# Redesigning a nanobody against a plasmid stabilization protein

An arginine stood out on one helix of this site, a positive charge beside a cluster of leucines and isoleucines, with a β-strand nearby. The target was a plasmid stabilization protein from Actinomycetes, possibly one domain of it.

Target sequence: MPQYKVEIAESAIKQLRRIDKPHLARIRAAIDQLATDPRPNGCKLLKDKPGCWRIRVGDYRIIYTIEDDRLVVTVIKVGSRGDVYDRL

Starting nanobody: EVQLVESGGGVVQPGGSLRLSCAASGFTFDDYNMYWYRQAAGIERELIASILVGIFINYVDSVKGRFTISRDNSENTMYLQMNSLRAEDTGLYYCTASKRGRLYPREGDFDYWGQGTLVTVSS

The predicted pose of the binder on its target:
């Protein structure tokens, strides 16, 4: 049973729409893992974006926030490494 | 104005099949995530299936392998194919939509609901 609720922001939904299906399967698995472990091995708290965390899936990055008091993870961006950091 | 209209409910014997439809109008269908809920008598409304922009599909465990959610953006319609129906599947089935993706929604209300379509599974 998942521990955290997972929400995907409208902006991230639009980004996911453009990603090819083999990459989407891996990205989906990584997002599902955040429900049970919002700080998995390899996650990083971004210095320049307060409260934003990042995990890697191949060449893709998933940027998300964690609200431990509400048990909510929100995915806010999904994109390639160069694209994902430009518009936080 | 926003409308969601469920159809396809009916009376069916255990082991039978039904296909539900949710016809949408009044918003840009392609941009919305779609959800099926059901409500048995005396029970809170339960999320049973979701399709987030056609790419992430989720089911509650009790319907996995028996129900299939799909959408046809050209027809502004979402479907729920229900196979191997059981008595405990009896209830009022609702569709709803939101721009935010909710993999494991909690307590939050959606802005748009249909009127529901009744499914009765009885021998």
């Amino acid at each position: 049973m998942p521990q955290y609720k997972v929400e995907i922001a409208e902006s991230a939904i639009k980004q996911l729409r453009r990603i090819d299906k083999p990459h989407l399967a891996r990205i989906r698995a990584a997002i599902d893992q955040l429900a049970t472990d919002p700080r998995p091995n390899g996650c990083k708290l971004l210095k320049d974006k307060p409260g934003c965390w990042r995990i890697r899936v191949g060449d893709y990055r998933i940027i998300y926030t964690i609200e431990d008091d509400r048990l909510v993870v929100t995915v806010i961006k999904v994109g390639s490494r160069g694209d994902v950091y430009d518009r936080l | 104005e926003v409308q969601l209209v469920e159809s396809g409910g009916g009376v069916v014997q255990p082991g039978g099949s039904l296909r539900l439809s949710c016809a949408a109008s009044g918003f840009t269908f392609d941009d919305y995530n779609m959800y099926w809920y059901r409500q048995a008598a005396g029970i809170e409304r339960e999320l049973i299936a979701s399709i987030l922009v056609g790419i992430f599909i989720n089911y509650v465990d009790s319907v996995k392998g028996r129900f299939t959610i799909s959408r046809d953006n050209s027809e502004n319609t979402m479907y729920l194919q229900m196979n191997s129906l059981r008595a405990e599947d009896t209830g009022l089935y609702y569709c709803t939509a939101s721009k935010r993706g909710r993999l494991y929604p909690r307590e939050g209300d959606f802005d748009y609901w249909g009127q529901g379509t009744l499914v009765t599974v009885s021998s």

All structures and binding changes here came from computer prediction, and none was measured at the bench. In the starting model, the nanobody's CDR2 lay against the target's helices while CDR3 followed the strand. Every replacement was made in the nanobody.

## 1. Ile55Asp

Ile55 in CDR2 rested against target Leu16 and Leu24. With aspartate there, computed binding went down. The mutant could not be placed reliably, probably because a charge suited those leucines poorly.

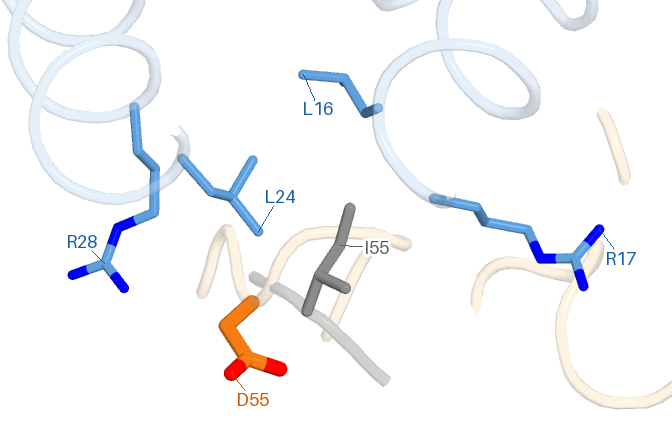
Ile55Asp, with the old side chain in gray, the new one in orange, and target Leu16, Arg17, Leu24 and Arg28 in blue. Here and below, any dashes link polar atoms that lie close in one sampled model; some don't hold up in repeat predictions, and the text doesn't count them.

## 2. Val53Ile/Gly108Pro

Val53 in CDR2 touched target Ile13 and Arg17, while Gly108 in CDR3 had no consistent partner. Predicted affinity increased, and this mutant became the running best. Ile53 met target Ile13, Pro108 still lacked a partner, and binder Tyr104 gained a hydrogen bond to target Asp32. Either a fuller nonpolar contact or a stiffer loop could have been responsible.

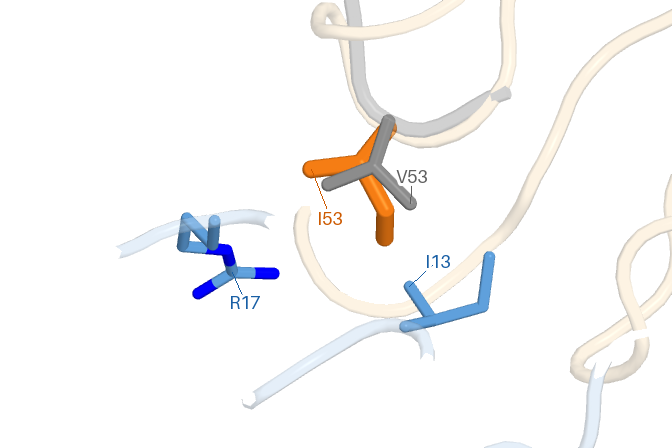
Val53Ile beside target Ile13 and Arg17.

## 3. Asn58Thr

Asn58 in CDR2 hydrogen-bonded to target Arg28, the arginine beside the nonpolar cluster. Threonine left computed binding essentially unchanged and was not kept. It made the same bond, so one small polar group apparently served as well as the other.

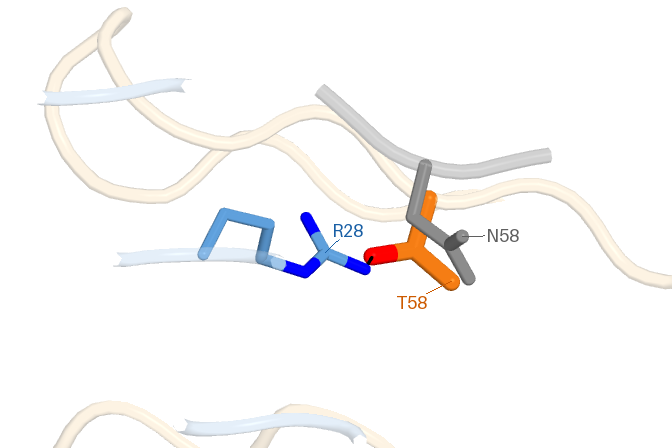
Asn58Thr next to target Arg28.

## 4. Tyr104Ser

Tyr104 in CDR3 lay against target Val6 and Ala35 and hydrogen-bonded to Asp32. Serine was predicted to destabilize the complex greatly, and no dependable arrangement emerged. Despite its hydroxyl, it was probably too short to span the same surface.

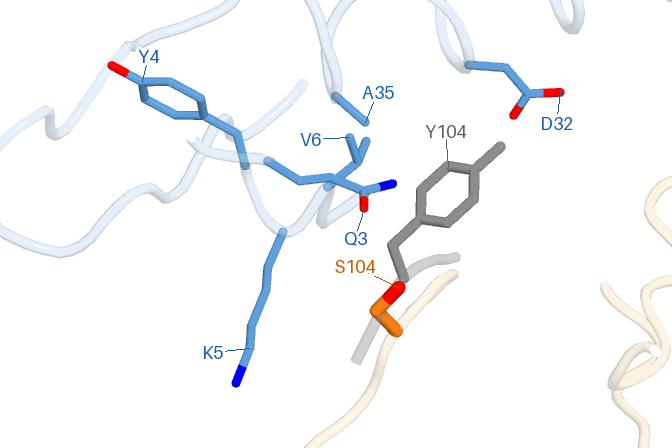
Tyr104Ser among target residues including Val6, Asp32 and Ala35.

## 5. Leu52Tyr/Ile57Leu

In CDR2, Leu52 contacted target Ile13, and Ile57 grazed target Arg28. Predicted affinity decreased for the pair.

Tyr52 met target Ile8 instead, and Leu57 stayed marginal. Binder Lys99 and Arg100 lost their salt bridges to target Glu10 and Glu7, binder Leu103 left target Ile8, and binder Arg102 approached the like charge of target Lys5. The bulky tyrosine may have displaced CDR3, though neither replacement was tested alone.

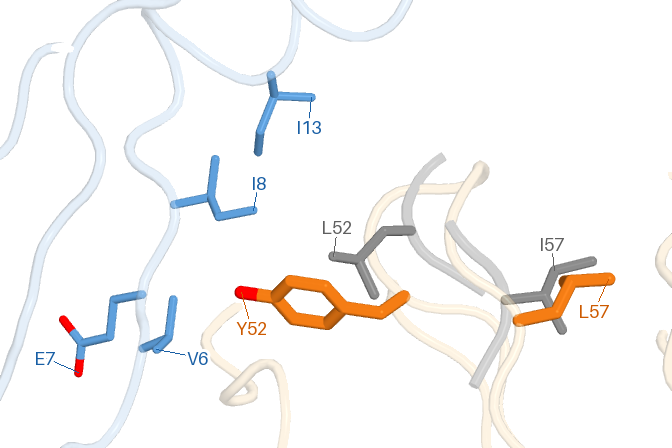
Leu52Tyr/Ile57Leu with target Val6, Glu7, Ile8 and Ile13.

## 6. Leu52Tyr/Asn58Gln

This pair changed Leu52, against target Ile13, and Asn58, bonded to target Arg28. Computed binding went down sharply, leaving no trustworthy model of the contacts. Both mutants carrying Tyr52 had lost ground, which cast suspicion on it without clearing the longer glutamine.

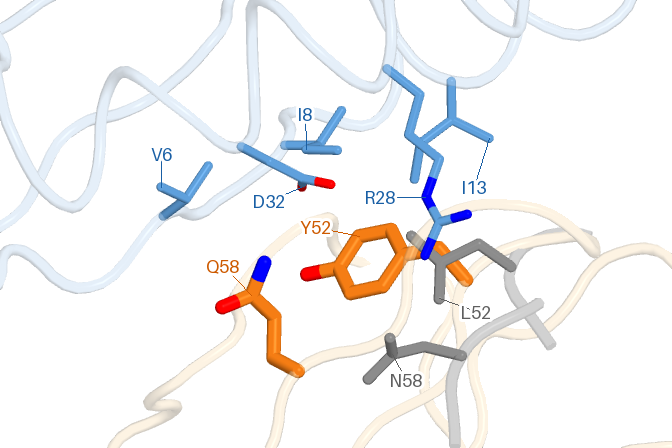
Leu52Tyr/Asn58Gln near target Ile8, Ile13 and Arg28.

## 7. Phe56Ile

Phe56 in CDR2 nestled among target Ile8, Leu16, Leu24 and Arg28. Isoleucine brought a large decrease in predicted affinity, and the nanobody's position became uncertain. Being nonpolar was apparently not enough, as a short, branched chain covers less surface than a ring.

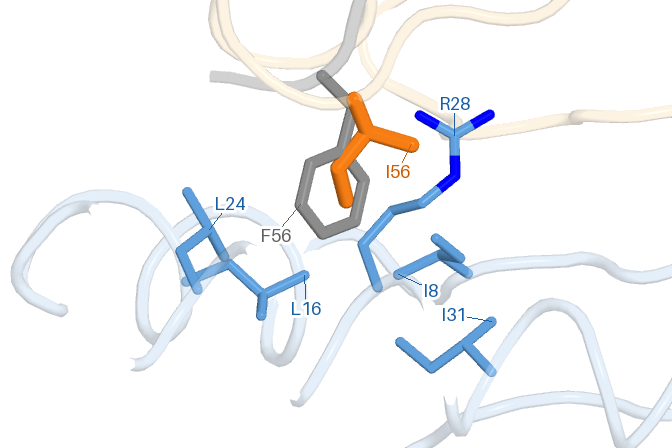
Phe56Ile amid target Ile8, Leu16, Leu24, Arg28 and Ile31.

## 8. Tyr104His/Arg106Lys

Tyr104 engaged target Val6, Ala35 and Asp32, whereas its CDR3 neighbor Arg106 only brushed target Lys5 and Arg70. Together the replacements were predicted to destabilize the complex severely. No reliable placement resulted. Given the serine result, losing tyrosine seemed the likelier cause, but lysine may have contributed.

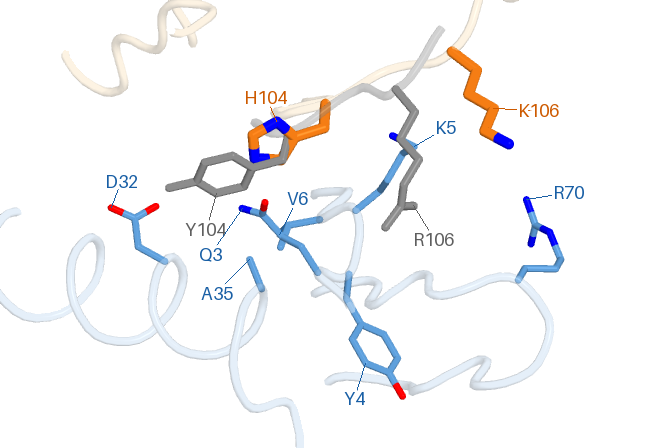
Tyr104His/Arg106Lys with target Lys5, Val6, Asp32, Ala35 and Arg70.

## 9. Asp31Gly

Asp31 in CDR1 made glancing contact with target Arg17. On replacement with glycine, computed binding went down and the docking was unclear. So light a contact hardly explained this, although lost charge attraction or a floppier loop might have.

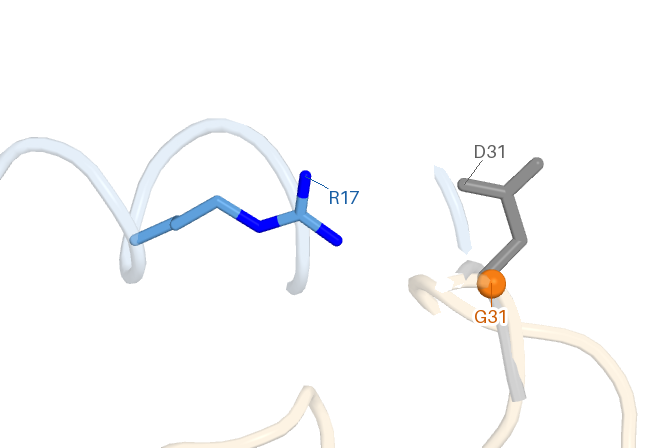
Asp31Gly, laid onto the earlier design's pose, near target Arg17.

## 10. Asn58Lys/Gly101Tyr

Asn58 bonded to target Arg28, and Gly101 in CDR3 paired backbone to backbone with target Ile8. Predicted affinity decreased steeply, with no convincing binding mode. Lysine may have repelled the arginine, tyrosine may have crowded the strand, or both.

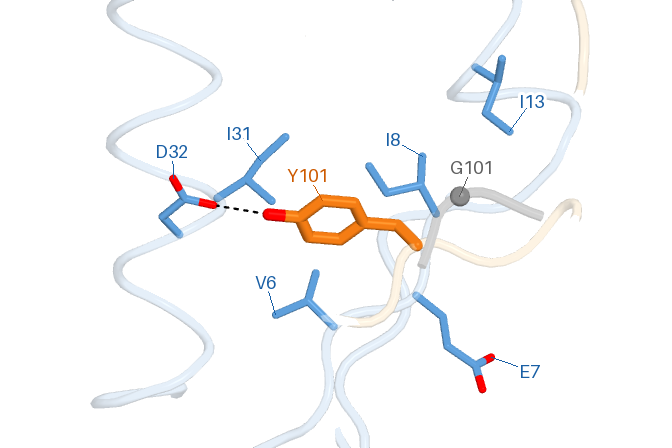
Gly101Tyr near target Val6, Glu7, Ile8 and Ile13.

## 11. Phe56Trp

The ring of Phe56 sat against target Ile8, Leu16, Leu24 and Arg28. Tryptophan was predicted to stabilize the complex and joined the running best. It traded the contact with target Ile8 for one with Ile31 and kept the rest, suggesting that the broader ring better filled the space between the helices.

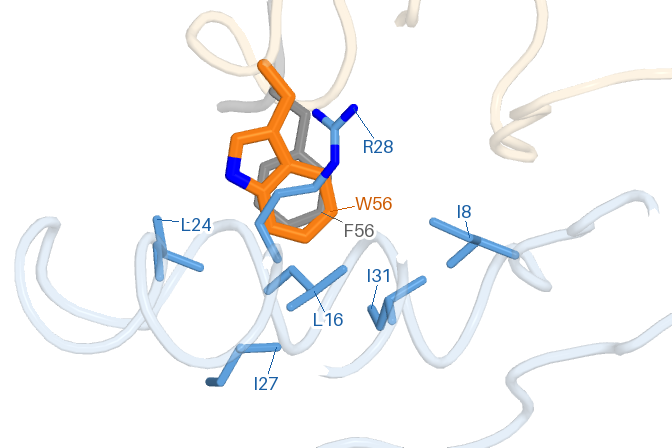
Phe56Trp surrounded by target Ile8, Leu16, Leu24, Arg28 and Ile31.

## 12. Asp31Ser/Gly101Arg

Asp31 now made a backbone hydrogen bond with target Arg17, and Gly101 still paired with target Ile8. Computed binding went far down for this mutant.

Ser31 only skimmed the target. Arg101 kept the pairing, touched target Ile8 and Ile13, and formed a salt bridge with Glu10. However, binder Lys99 lost that glutamate and binder Trp56 lost target Ile31, so the new contacts seemed to come at the expense of established ones.

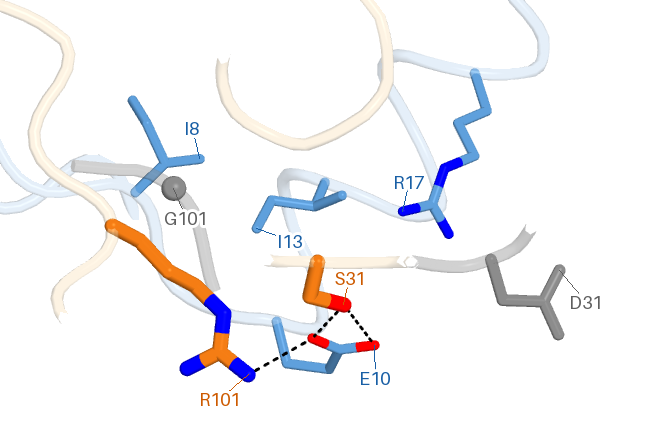
Asp31Ser/Gly101Arg with target Ile8, Glu10, Ile13 and Arg17.

## 13. Asp31Pro/Asn58Ile

Asp31 and Asn58 hydrogen-bonded to target Arg17 and Arg28, respectively. Replacing both decreased predicted affinity greatly and left the interface unresolved. Proline restricts the backbone and isoleucine's side chain cannot hydrogen-bond, so either could have done the damage.

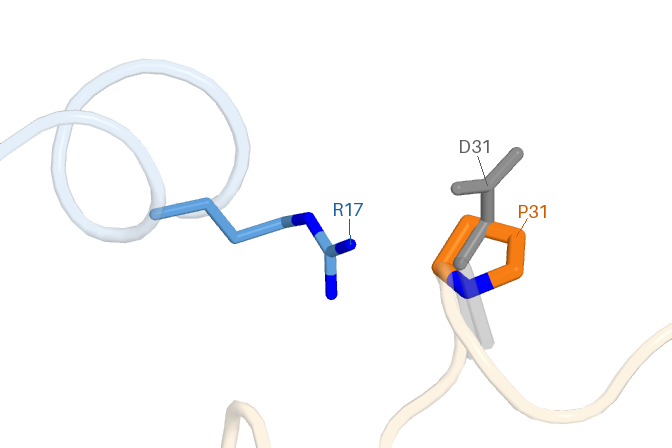
Asp31Pro beside target Arg17.

## 14. Trp56Asp

Trp56 covered target Leu16, Leu24, Arg28 and Ile31. Aspartate was predicted to destabilize the complex strongly, and no credible placement remained. Any attraction to the arginine presumably could not repay stripping the ring from a nonpolar patch.

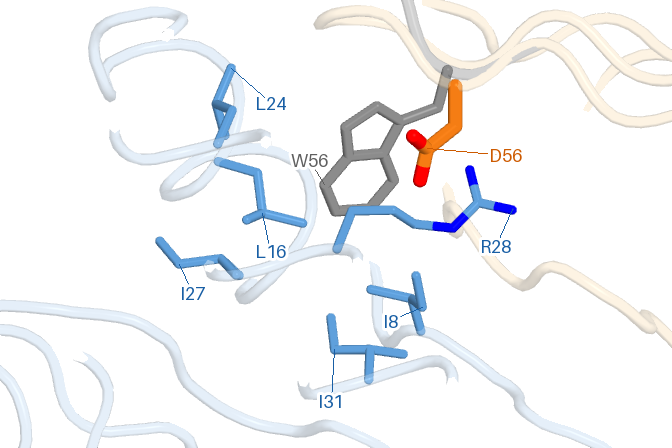
Trp56Asp, laid onto the earlier design's pose, with target Leu16, Leu24, Arg28 and Ile31.

## 15. Trp56Tyr

Tyrosine took the place of Trp56 against the same target leucines, Arg28 and Ile31. Computed binding went down a long way, and the contacts could not be assigned. Aromatic character alone did not suffice, perhaps because the smaller ring carried a hydroxyl into nonpolar surroundings.

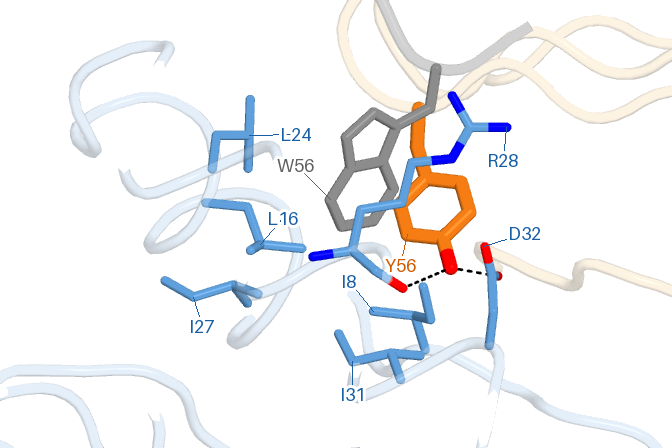
Trp56Tyr near target Leu16, Leu24, Arg28, Ile31 and Asp32.

## 16. Leu103Val

Leu103 in CDR3 paired its backbone with target Val6 and leaned on both Val6 and Arg28. With valine, predicted affinity decreased sharply. The Val6 contacts survived and binder Ile57 gained a backbone hydrogen bond with target Arg28, but Val103 fell short of that arginine. Leucine's extra reach probably mattered.

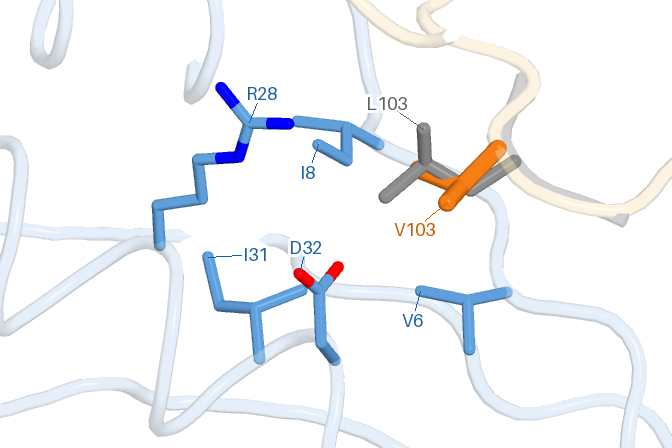
Leu103Val with target Val6, Ile8, Arg28, Ile31 and Asp32.

## 17. Gly101Arg

Gly101, the backbone partner of target Ile8, was this time replaced alone. Arginine was predicted to destabilize the complex greatly.

The pairing held, and salt bridges formed from binder Asp30 to target Arg17 and from binder Arg100 to target Glu10. Yet binder Asp31 lost its bond to target Arg17, while binder Trp56 and Lys99 no longer nestled against target Ile31 and Glu10. The added bulk appeared to shift all three loops.

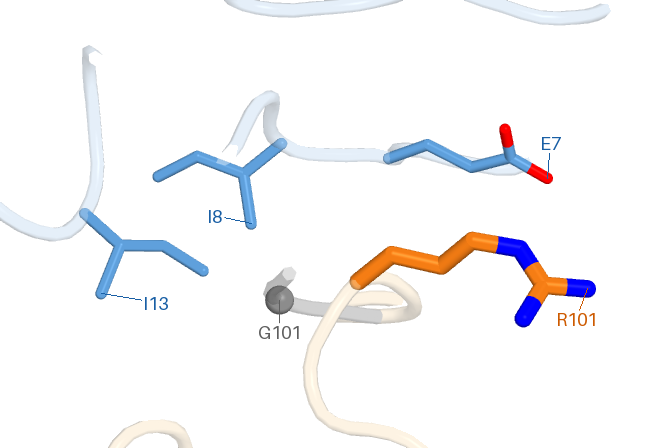
Gly101Arg beside target Glu7, Ile8 and Ile13.

## 18. Asn58Asp

Asn58 offered target Arg28 a neutral hydrogen-bonding partner. With aspartate, computed binding went up, making this mutant the running best. The bond became a salt bridge, likely gaining charge attraction with almost no change in shape.

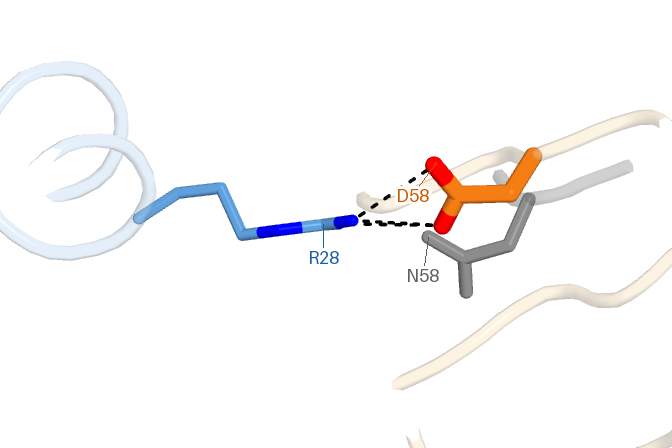
Asn58Asp next to target Arg28.

## 19. Gly101Ile

Gly101 still held the backbone of target Ile8. Isoleucine there caused a large decrease in predicted affinity. It kept the pairing and touched target Ile8 and Ile13, but binder Ile53 lost target Leu16 and Arg17, and binder Trp56 lost target Leu24. As with arginine, a side chain here seemed to lever CDR2 off the helices.

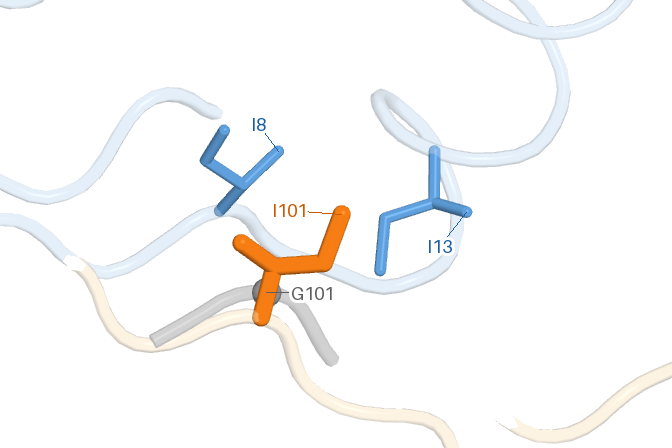
Gly101Ile against target Ile8 and Ile13.

## What this target wanted from a binder

The best design carried Val53Ile/Phe56Trp/Asn58Asp/Gly108Pro. Its interface was modelled with confidence, and its predicted affinity was far above that of the start.

Final sequence: EVQLVESGGGVVQPGGSLRLSCAASGFTFDDYNMYWYRQAAGIERELIASILIGIWIDYVDSVKGRFTISRDNSENTMYLQMNSLRAEDTGLYYCTASKRGRLYPREPDFDYWGQGTLVTVSS

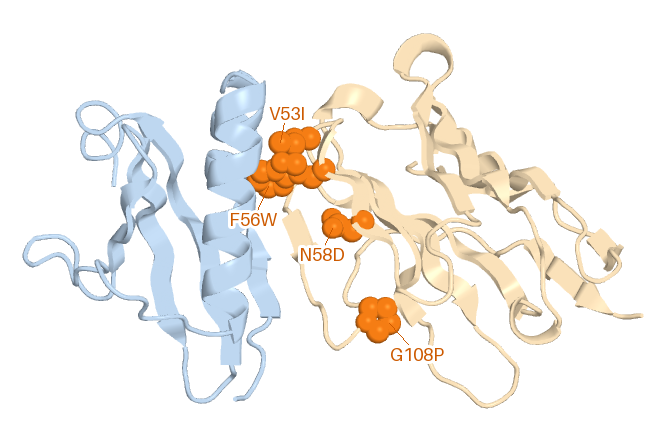
The whole final complex, with the target pale blue, the binder pale orange, and side chains differing from the start as orange spheres.

On the helices, the predictions favored a large, mostly nonpolar ring at binder position 56, with tryptophan the best tried. Around it they favored nonpolar residues at 53 and 55, and a short acid at 58 facing target Arg28. Binder Asp31 was worth keeping near target Arg17, while Ile53 and Pro108 were supported only as a pair.

Along the strand, they favored binder Gly101 and Leu103 for backbone pairing, and Tyr104 for spanning target Val6, Asp32 and Ala35. Binder Lys99, Arg100 and Arg102 complemented target Glu10 and Glu7, though they were never varied.

The predictions argued against acids at binder positions 55 and 56, isoleucine or tyrosine at 56, shorter side chains at 103 and 104, and bulk at 101, where added contacts came with losses elsewhere.